# Side-chain replacements in an antibody against a bacterial S4 domain protein

The target is a bacterial RNA-binding S4 domain-containing protein. The site spans its N-terminal tail and the following strand, neighbouring strands, and a nearby helix.

Target sequence: MTELKEIFINTETINLDQFLKWSGIFSTGGEAKIAITEGNVKVNGEIETKRSRKLKVSDMVEVNGNRLLVNRR

Starting antibody Fv: VH: EVQLVESGGGVVQPGGSLRLSCAASGFILRDGFIHWVRQAPGKGLEWVSVIYGRAGKIYYADSVKGRFSISRDDSKNSLYLQMNSLRTEDTALYYCAKAKSRRSGFITTVTGGMDVWGQGTTVTVSS VL: QSVLTQPPSASGTPGQRVTISCSGSSSNIGSNSVNWYQQLPGTAPKLLIYSNNKRPSGVPDRFSGSKSGTSASLAISGLQSEDEADYYCAAWDSNLATVFGGGTKLTVL

The two are predicted to dock like this:
């Protein structure tokens, strides 16, 4: 049971680990780091293990049954 | 009040073109997930396309890929569906519809359920 | 053919409970929320159920939805004559395209 969440960022890009913390899916950067490095995060349908992967508007992040769409005002 | 109003339907011959419009009021169109959905006479609902996000990410049904193009004019708060190479099976009532969303701070939850529909505009393709 | 499978028709008498099934796959219903639409004759579809089992404001609580695996069900209890309409299930697929069921014509006898 998943819905889509649009996460509005304030910058042109955001690193994956920062995005996951910003989204509130994880309480700490350490939790986000572990999820990424263990291969539990997808970006645009592909597993991503680099914390520093730059995300831009319209990128889709999947983690823990959540779909997070990057958006910007 | 949130509203969508379609226009631009008409009668064309096979191979012809037509441009549909969807004017939005009561919300900023660019912020929504906006769909085109069609319904052939006496038939069920068929999804046609969606546009969403600031960059305007777009998906089309296989049946219309390469023939239809969706676009958005943010200054007019309007959405367009350019239909080329029309076929008799494209005959339908065309709706635009907005996905239900709920905003809390910098997070918007989108459900996929379409809670705002226009009245539709009729397209007839016949020779 | 529609991607989601619904019975083409259903019927009941006033006051009874009717269910309408909707069958999909792991790539749509199995992974995504199900929505239901009511379409009265000559009108645009109206969102009846979203997020599997939630009702928009103004939808009576005699309408309920459920989901199990790759299947979903709409239940209408206390059937009324004004419930005579076409009912469609829908879900996102893996690409955020929407897939619809073929529709069920509900007749109130």
């Amino acid at each position: 049971m998943t819905e889509l969440k649009e996460i509005f960022i304030n910058t042109e890009t955001i690193n994956l680990d920062q995005f996951l913390k910003w989204s509130g899916i994880f309480s700490t950067g350490g939790e986000a780091k572990i999820a990424i490095t263990e291969g539990n995060v997808k970006v645009n349908g592909e597993i991503e293990t680099k914390r520093s992967r730059k995300l831009k508007v319209s990128d889709m992040v999947e983690v823990n049954g959540n779909r997070l769409l990057v958006n910007r005002r | 009040e949130v509203q969508l109003v379609e226009s631009g339907g008409g009668v064309v011959q096979p191979g012809g073109s037509l441009r549909l419009s969807c004017a939005a009021s009561g919300f900023i169109l660019r912020d929504g997930f906006i769909h085109w959905v069609r319904q052939a006479p006496g038939k069920g609902l068929e999804w046609v396309s969606v546009i969403y996000g600031r960059a305007g990410k777009i998906y089309y049904a296989d049946s219309v890929k390469g023939r239809f193009s969706i676009s958005r004019d943010d200054s007019k708060n309007s959405l367009y569906l350019q239909m080329n190479s029309l076929r008799t099976e494209d005959t339908a009532l065309y709706y635009c519809a907005k996905a239900k969303s709920r905003r809390s701070g910098f997070i918007t939850t989108v459900t996929g359920g379409m809670d705002v529909w226009g009245q539709g505009t009729t397209v007839t393709v016949s020779s | 053919q529609s991607v989601l499978t619904q019975p083409p028709s259903a019927s009941g008498t006033p006051g009874q409970r009717v269910t309408i099934s909707c069958s999909g796959s792991s790539s749509n219903i199995g992974s995504n929320s199900v929505n239901w639409y009511q379409q009265l004759p000559g009108t645009a579809p109206k969102l009846l159920i979203y997020s599997n089992n939630k009702r928009p404001s103004g939808v009576p609580d005699r309408f309920s939805g459920s989901k199990s695996g790759t299947s979903a069900s709409l239940a209408i209890s206390g059937l009324q004559s004004e419930d005579e309409a076409d009912y469609y299930c829908a879900a996102w697929d893996s690409n955020l395209a929407t897939v619809f069921g073929g529709g069920t014509k509900l007749t109130v006898l």

All structures and binding effects here are computed, and none is measured. Numbering runs sequentially along each chain. Each design is compared with the parent, the best design so far, which changes only when a replacement is kept.

## Heavy-chain F106N

Phe106, in CDR-H3, rests against target Ile7 and Trp22, with a backbone hydrogen bond to Phe8. Can asparagine take its place?

The design ranks worse, and its pose is uncertain. A small polar amide probably cannot cover this hydrophobic patch.

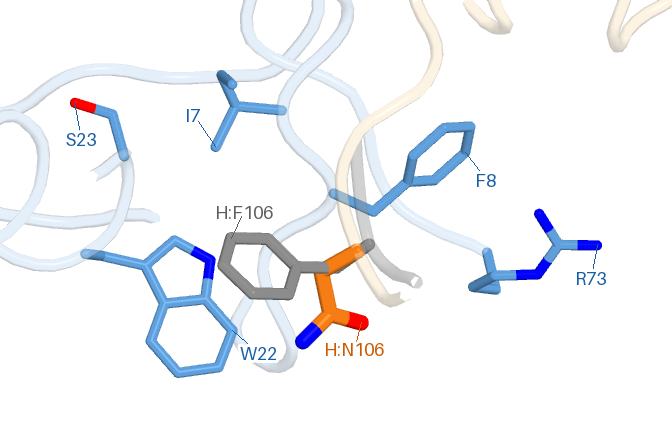
Heavy-chain F106N near target Ile7, Phe8 and Trp22; close-ups show the old side chain in gray, the new in orange and target residues in blue. Dashes in these pictures mark polar contacts in a single prediction; the text goes by what most predictions agree on, which may be fewer bonds.

## Heavy-chain I107Y

Next along the loop, Ile107 lies against target Lys5 and Ile7. What does tyrosine do here?

Predicted affinity falls sharply, and no reliable pose emerges. The ring may fit poorly where a compact, branched side chain sat.

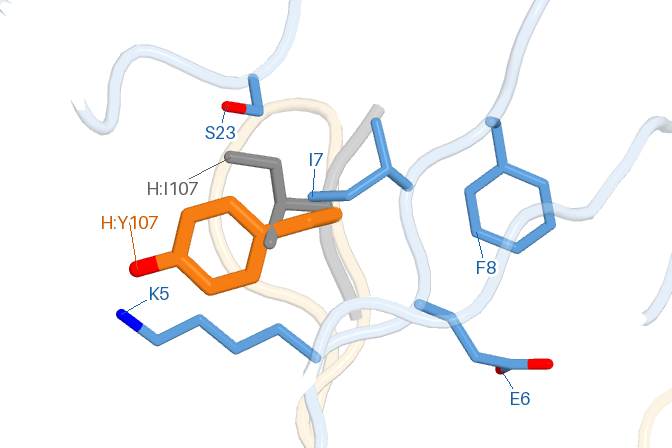
Heavy-chain I107Y with target Lys5, Glu6 and Ile7.

## Light-chain L96G

Leu96, in CDR-L3, contacts target Met60. What happens without its side chain?

Computed binding goes down. The placement is unreliable, but glycine presumably leaves the methionine without a nonpolar partner.

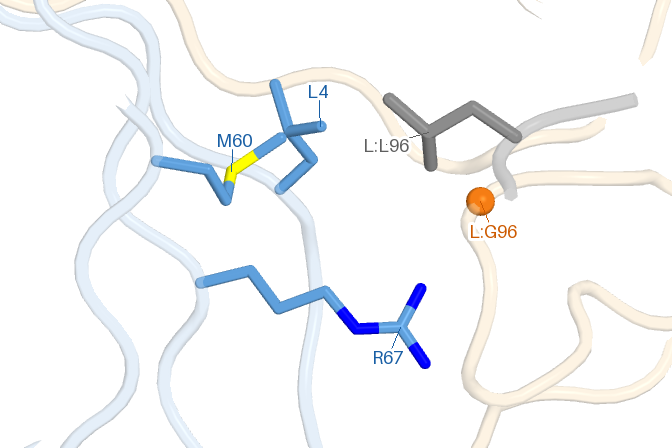
Light-chain L96G with target Leu4, Met60 and Arg67.

## Light-chain S33F

Ser33, in CDR-L1, hydrogen-bonds to the backbone of target Thr2. How does phenylalanine compare?

The modelled interaction gets much weaker, with no dependable pose. A ring unable to make polar bonds may be ill suited beside target Thr2 and Glu3.

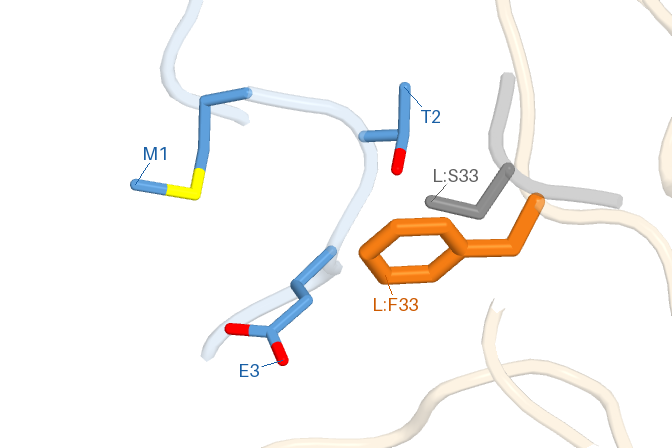
Light-chain S33F with target Met1, Thr2 and Glu3.

## Light-chain L96S

Could serine stand in for Leu96 against target Met60?

This design ranks worse and cannot be placed with confidence. A short hydroxyl side chain likely offers methionine little nonpolar surface.

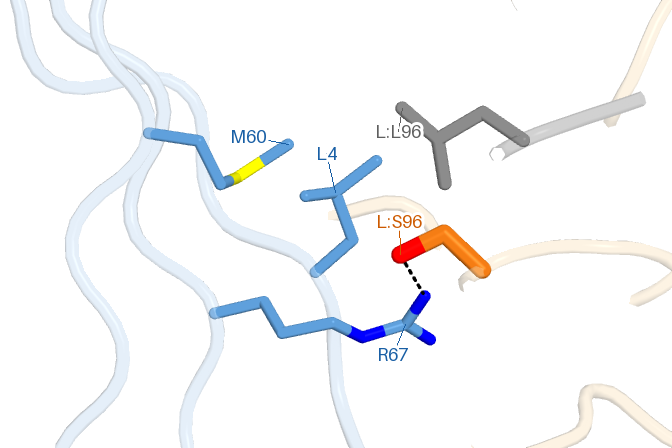
Light-chain L96S with target Leu4, Met60 and Arg67.

## Heavy-chain R54D

Arg54, in CDR-H2, only grazes target Val57, Asn71, Arg72 and Arg73. What follows from reversing its charge?

Predicted affinity falls, and the pose is in doubt. Aspartate might seem a natural partner for those arginines, and the contacts do not explain the loss.

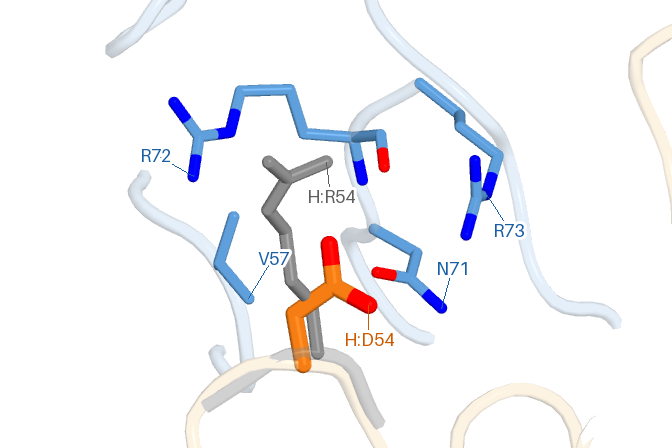
Heavy-chain R54D with target Val57, Asn71, Arg72 and Arg73.

## Light-chain L96T

Threonine carries a methyl group that serine lacks. Can it take over Leu96's contact with target Met60?

Computed binding drops, again without a trustworthy pose. Together, glycine, serine and threonine suggest that this position needs leucine's nonpolar reach.

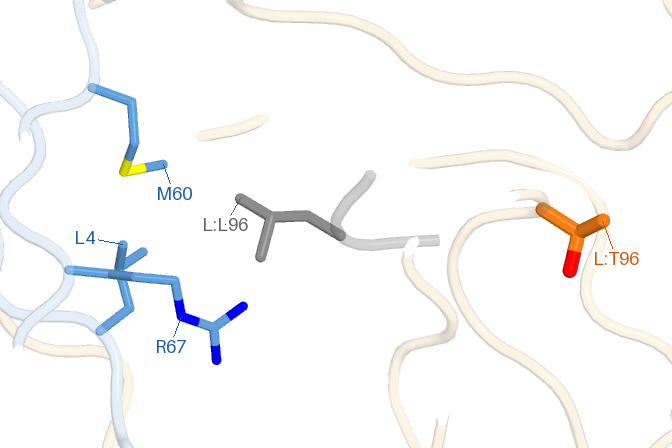
Light-chain L96T, laid onto the parent's pose, with target Leu4, Met60 and Arg67.

## Heavy-chain F106L

Leucine is hydrophobic but not aromatic. How does it fare in Phe106's place against target Ile7 and Trp22?

The modelled interaction gets weaker, and the geometry is unsettled. Since asparagine also loses, the ring's broad, flat face probably matters beyond hydrophobicity alone.

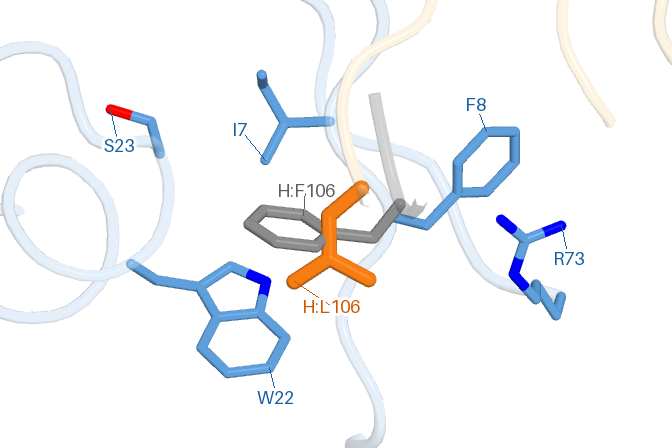
Heavy-chain F106L with target Ile7, Phe8 and Trp22.

## Heavy-chain I107L

Leucine has the same atoms as Ile107, branched differently. Does that matter against target Lys5 and Ile7?

The design ranks far worse, with no firm pose. Both leucine and tyrosine lack isoleucine's beta branch, which may set the fit or help keep this stretch extended.

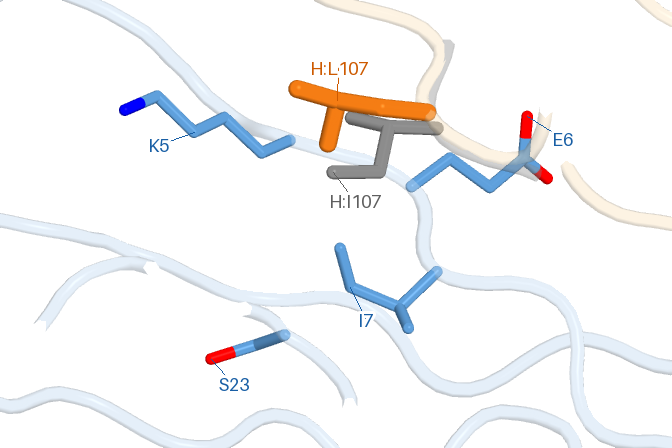
Heavy-chain I107L with target Lys5, Glu6 and Ile7.

## Light-chain D93L

Asp93, in CDR-L3, makes only glancing contact with target Arg67. What comes of trading its charge for leucine?

Predicted affinity rises, and D93L joins the parent. The backbone of Leu93 hydrogen-bonds to target Arg67, while light-chain Asn32 loses its bond to that residue. Heavy-chain Thr108 now touches target Glu6, light-chain Leu96 reaches target Leu4, and light-chain Ser33 forms a backbone hydrogen bond with target Met1. The gain may come from the loops resettling, more than from leucine's own contacts.

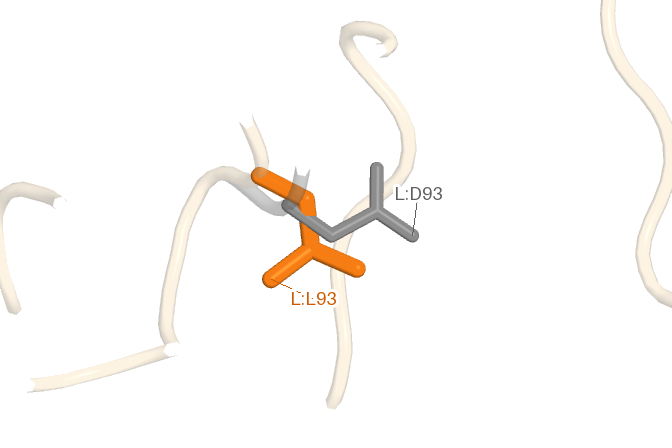
Light-chain D93L, with no target residue close enough to be drawn.

## Heavy-chain F106G

Glycine could still make Phe106's backbone bond to target Phe8, though not its contacts with Ile7 and Trp22. How much does the side chain count?

Computed binding goes down steeply, leaving the pose unresolved. This exceeds the losses with asparagine or leucine on the earlier parent, perhaps because glycine both bares the patch and loosens the loop.

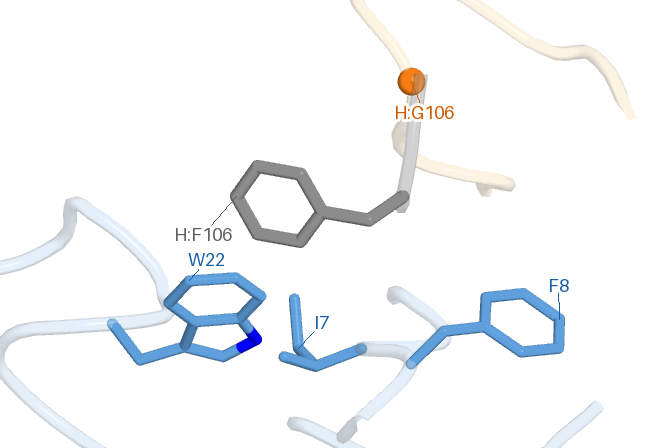
Heavy-chain F106G with target Ile7, Phe8 and Trp22.

## Heavy-chain T109G

Thr109 leans on target Glu3, between heavy-chain residues whose backbones pair with the target strand. What does glycine change?

The modelled interaction becomes far weaker, and no convincing placement is found. Threonine favors extended strands, so its removal may cost both the contact and the loop's shape.

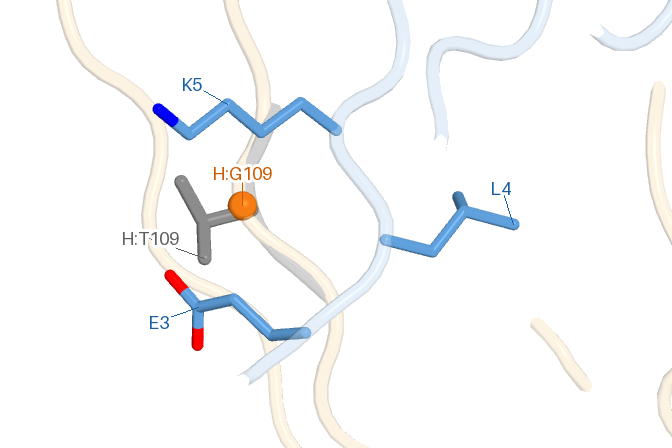
Heavy-chain T109G with target Glu3, Leu4 and Lys5.

## Heavy-chain F33W

Phe33, in CDR-H1, sits against target Leu4, Glu6 and Leu69. How does a larger ring fare?

The design ranks far better, so F33W is kept. Trp33 retains those contacts and adds a hydrogen bond to Glu6. Indole probably suits this mixed surface, offering a nonpolar face to the leucines and an NH to the glutamate. The gain comes despite lost contacts between heavy-chain Thr108 and target Glu6, heavy-chain Val110 and target Leu4, and light-chain Trp92 and target Glu3.

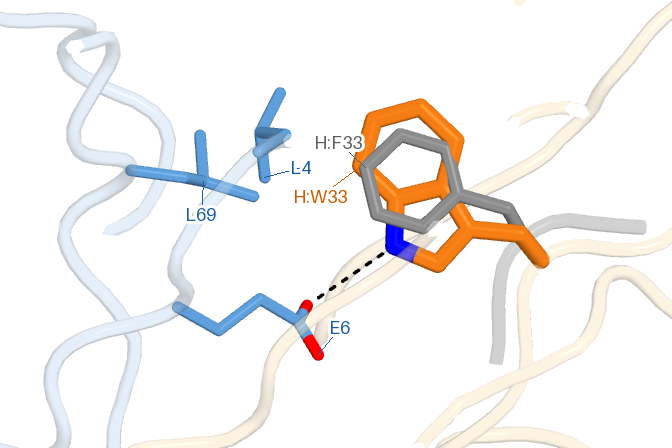
Heavy-chain F33W with target Leu4, Glu6 and Leu69.

## Heavy-chain Y52N

Tyr52, in CDR-H2, lies against target Leu69. What is the effect of the smaller asparagine?

Computed binding goes up, and Y52N is carried forward. Asn52 itself merely brushes target Glu6 and Asn71. However, heavy-chain Ala55 now meets target Leu69, heavy-chain Lys57 hydrogen-bonds to the backbone of target Ser58, and heavy-chain Arg54 settles against target Asn71, giving up a bond to the Arg73 backbone. Removing the ring plausibly lets the loop move closer.

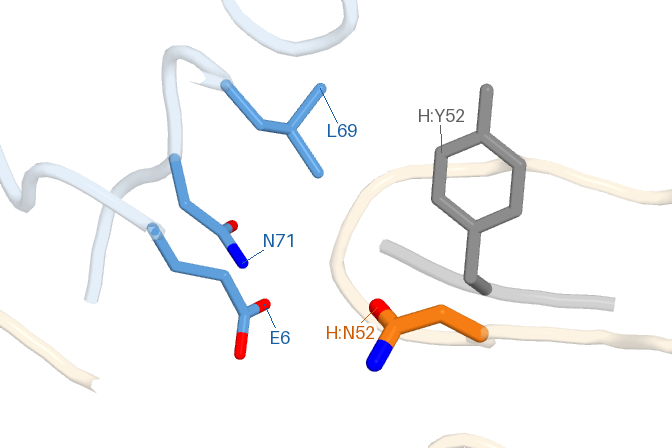
Heavy-chain Y52N with target Glu6, Leu69 and Asn71.

## Light-chain S33R

In this parent, Ser33 touches target Thr2 and hydrogen-bonds to its backbone. What does arginine do here?

Predicted affinity rises, and the replacement stays. Arg33 lies along target Glu3 and forms a salt bridge with it. That glutamate also gains a contact from heavy-chain Thr111 and a hydrogen bond from light-chain Ser51, while heavy-chain Val110 regains target Leu4. Phenylalanine's loss on an earlier parent therefore probably reflects chemistry or shape more than size, since arginine is large too, but flexible and positive.

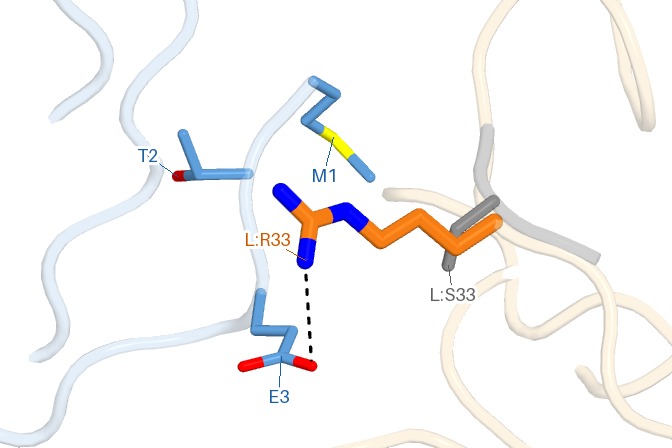
Light-chain S33R with target Met1, Thr2 and Glu3.

## The final design

The best design combines heavy-chain F33W/Y52N with light-chain S33R/D93L. It ranks far better than the start, and its interface is predicted with confidence.

Final sequence: VH: EVQLVESGGGVVQPGGSLRLSCAASGFILRDGWIHWVRQAPGKGLEWVSVINGRAGKIYYADSVKGRFSISRDDSKNSLYLQMNSLRTEDTALYYCAKAKSRRSGFITTVTGGMDVWGQGTTVTVSS VL: QSVLTQPPSASGTPGQRVTISCSGSSSNIGSNRVNWYQQLPGTAPKLLIYSNNKRPSGVPDRFSGSKSGTSASLAISGLQSEDEADYYCAAWLSNLATVFGGGTKLTVL

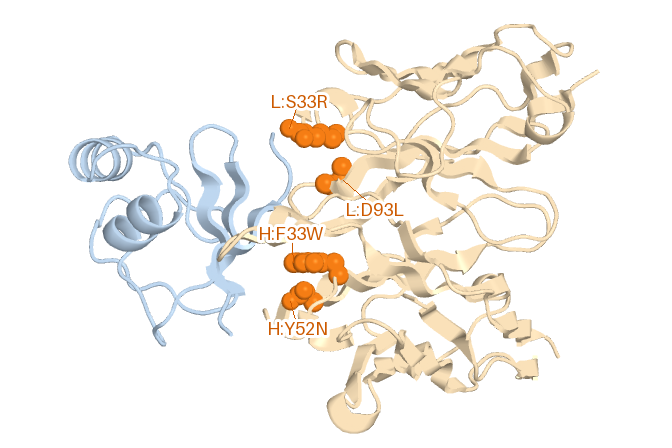
The whole final complex, with the target in pale blue, the binder in pale orange and side chains differing from the start as orange spheres.

## What this target wants from a binder

The predictions favor an extended CDR-H3 whose heavy-chain residues 106, 108 and 110 pair, backbone to backbone, with target Phe8, Glu6 and Leu4. They favor the ring of heavy-chain Phe106 against target Ile7 and Trp22, and beta-branched heavy-chain Ile107 and Thr109.

Around this core, they favor heavy-chain Trp33, a ring that can hydrogen-bond to target Glu6, and a smaller residue such as asparagine at heavy-chain 52. On the light-chain side, they favor arginine at 33 facing target Glu3, leucine over aspartate at 93, and leucine at 96, which starts out against target Met60.

The modelled results argue against smaller side chains at heavy-chain 106 or light-chain 96, glycine at heavy-chain 109, leucine or tyrosine at heavy-chain 107, aspartate at heavy-chain 54, and phenylalanine at light-chain 33. Those designs all lack reliable poses, so the reasons for their losses remain inferences.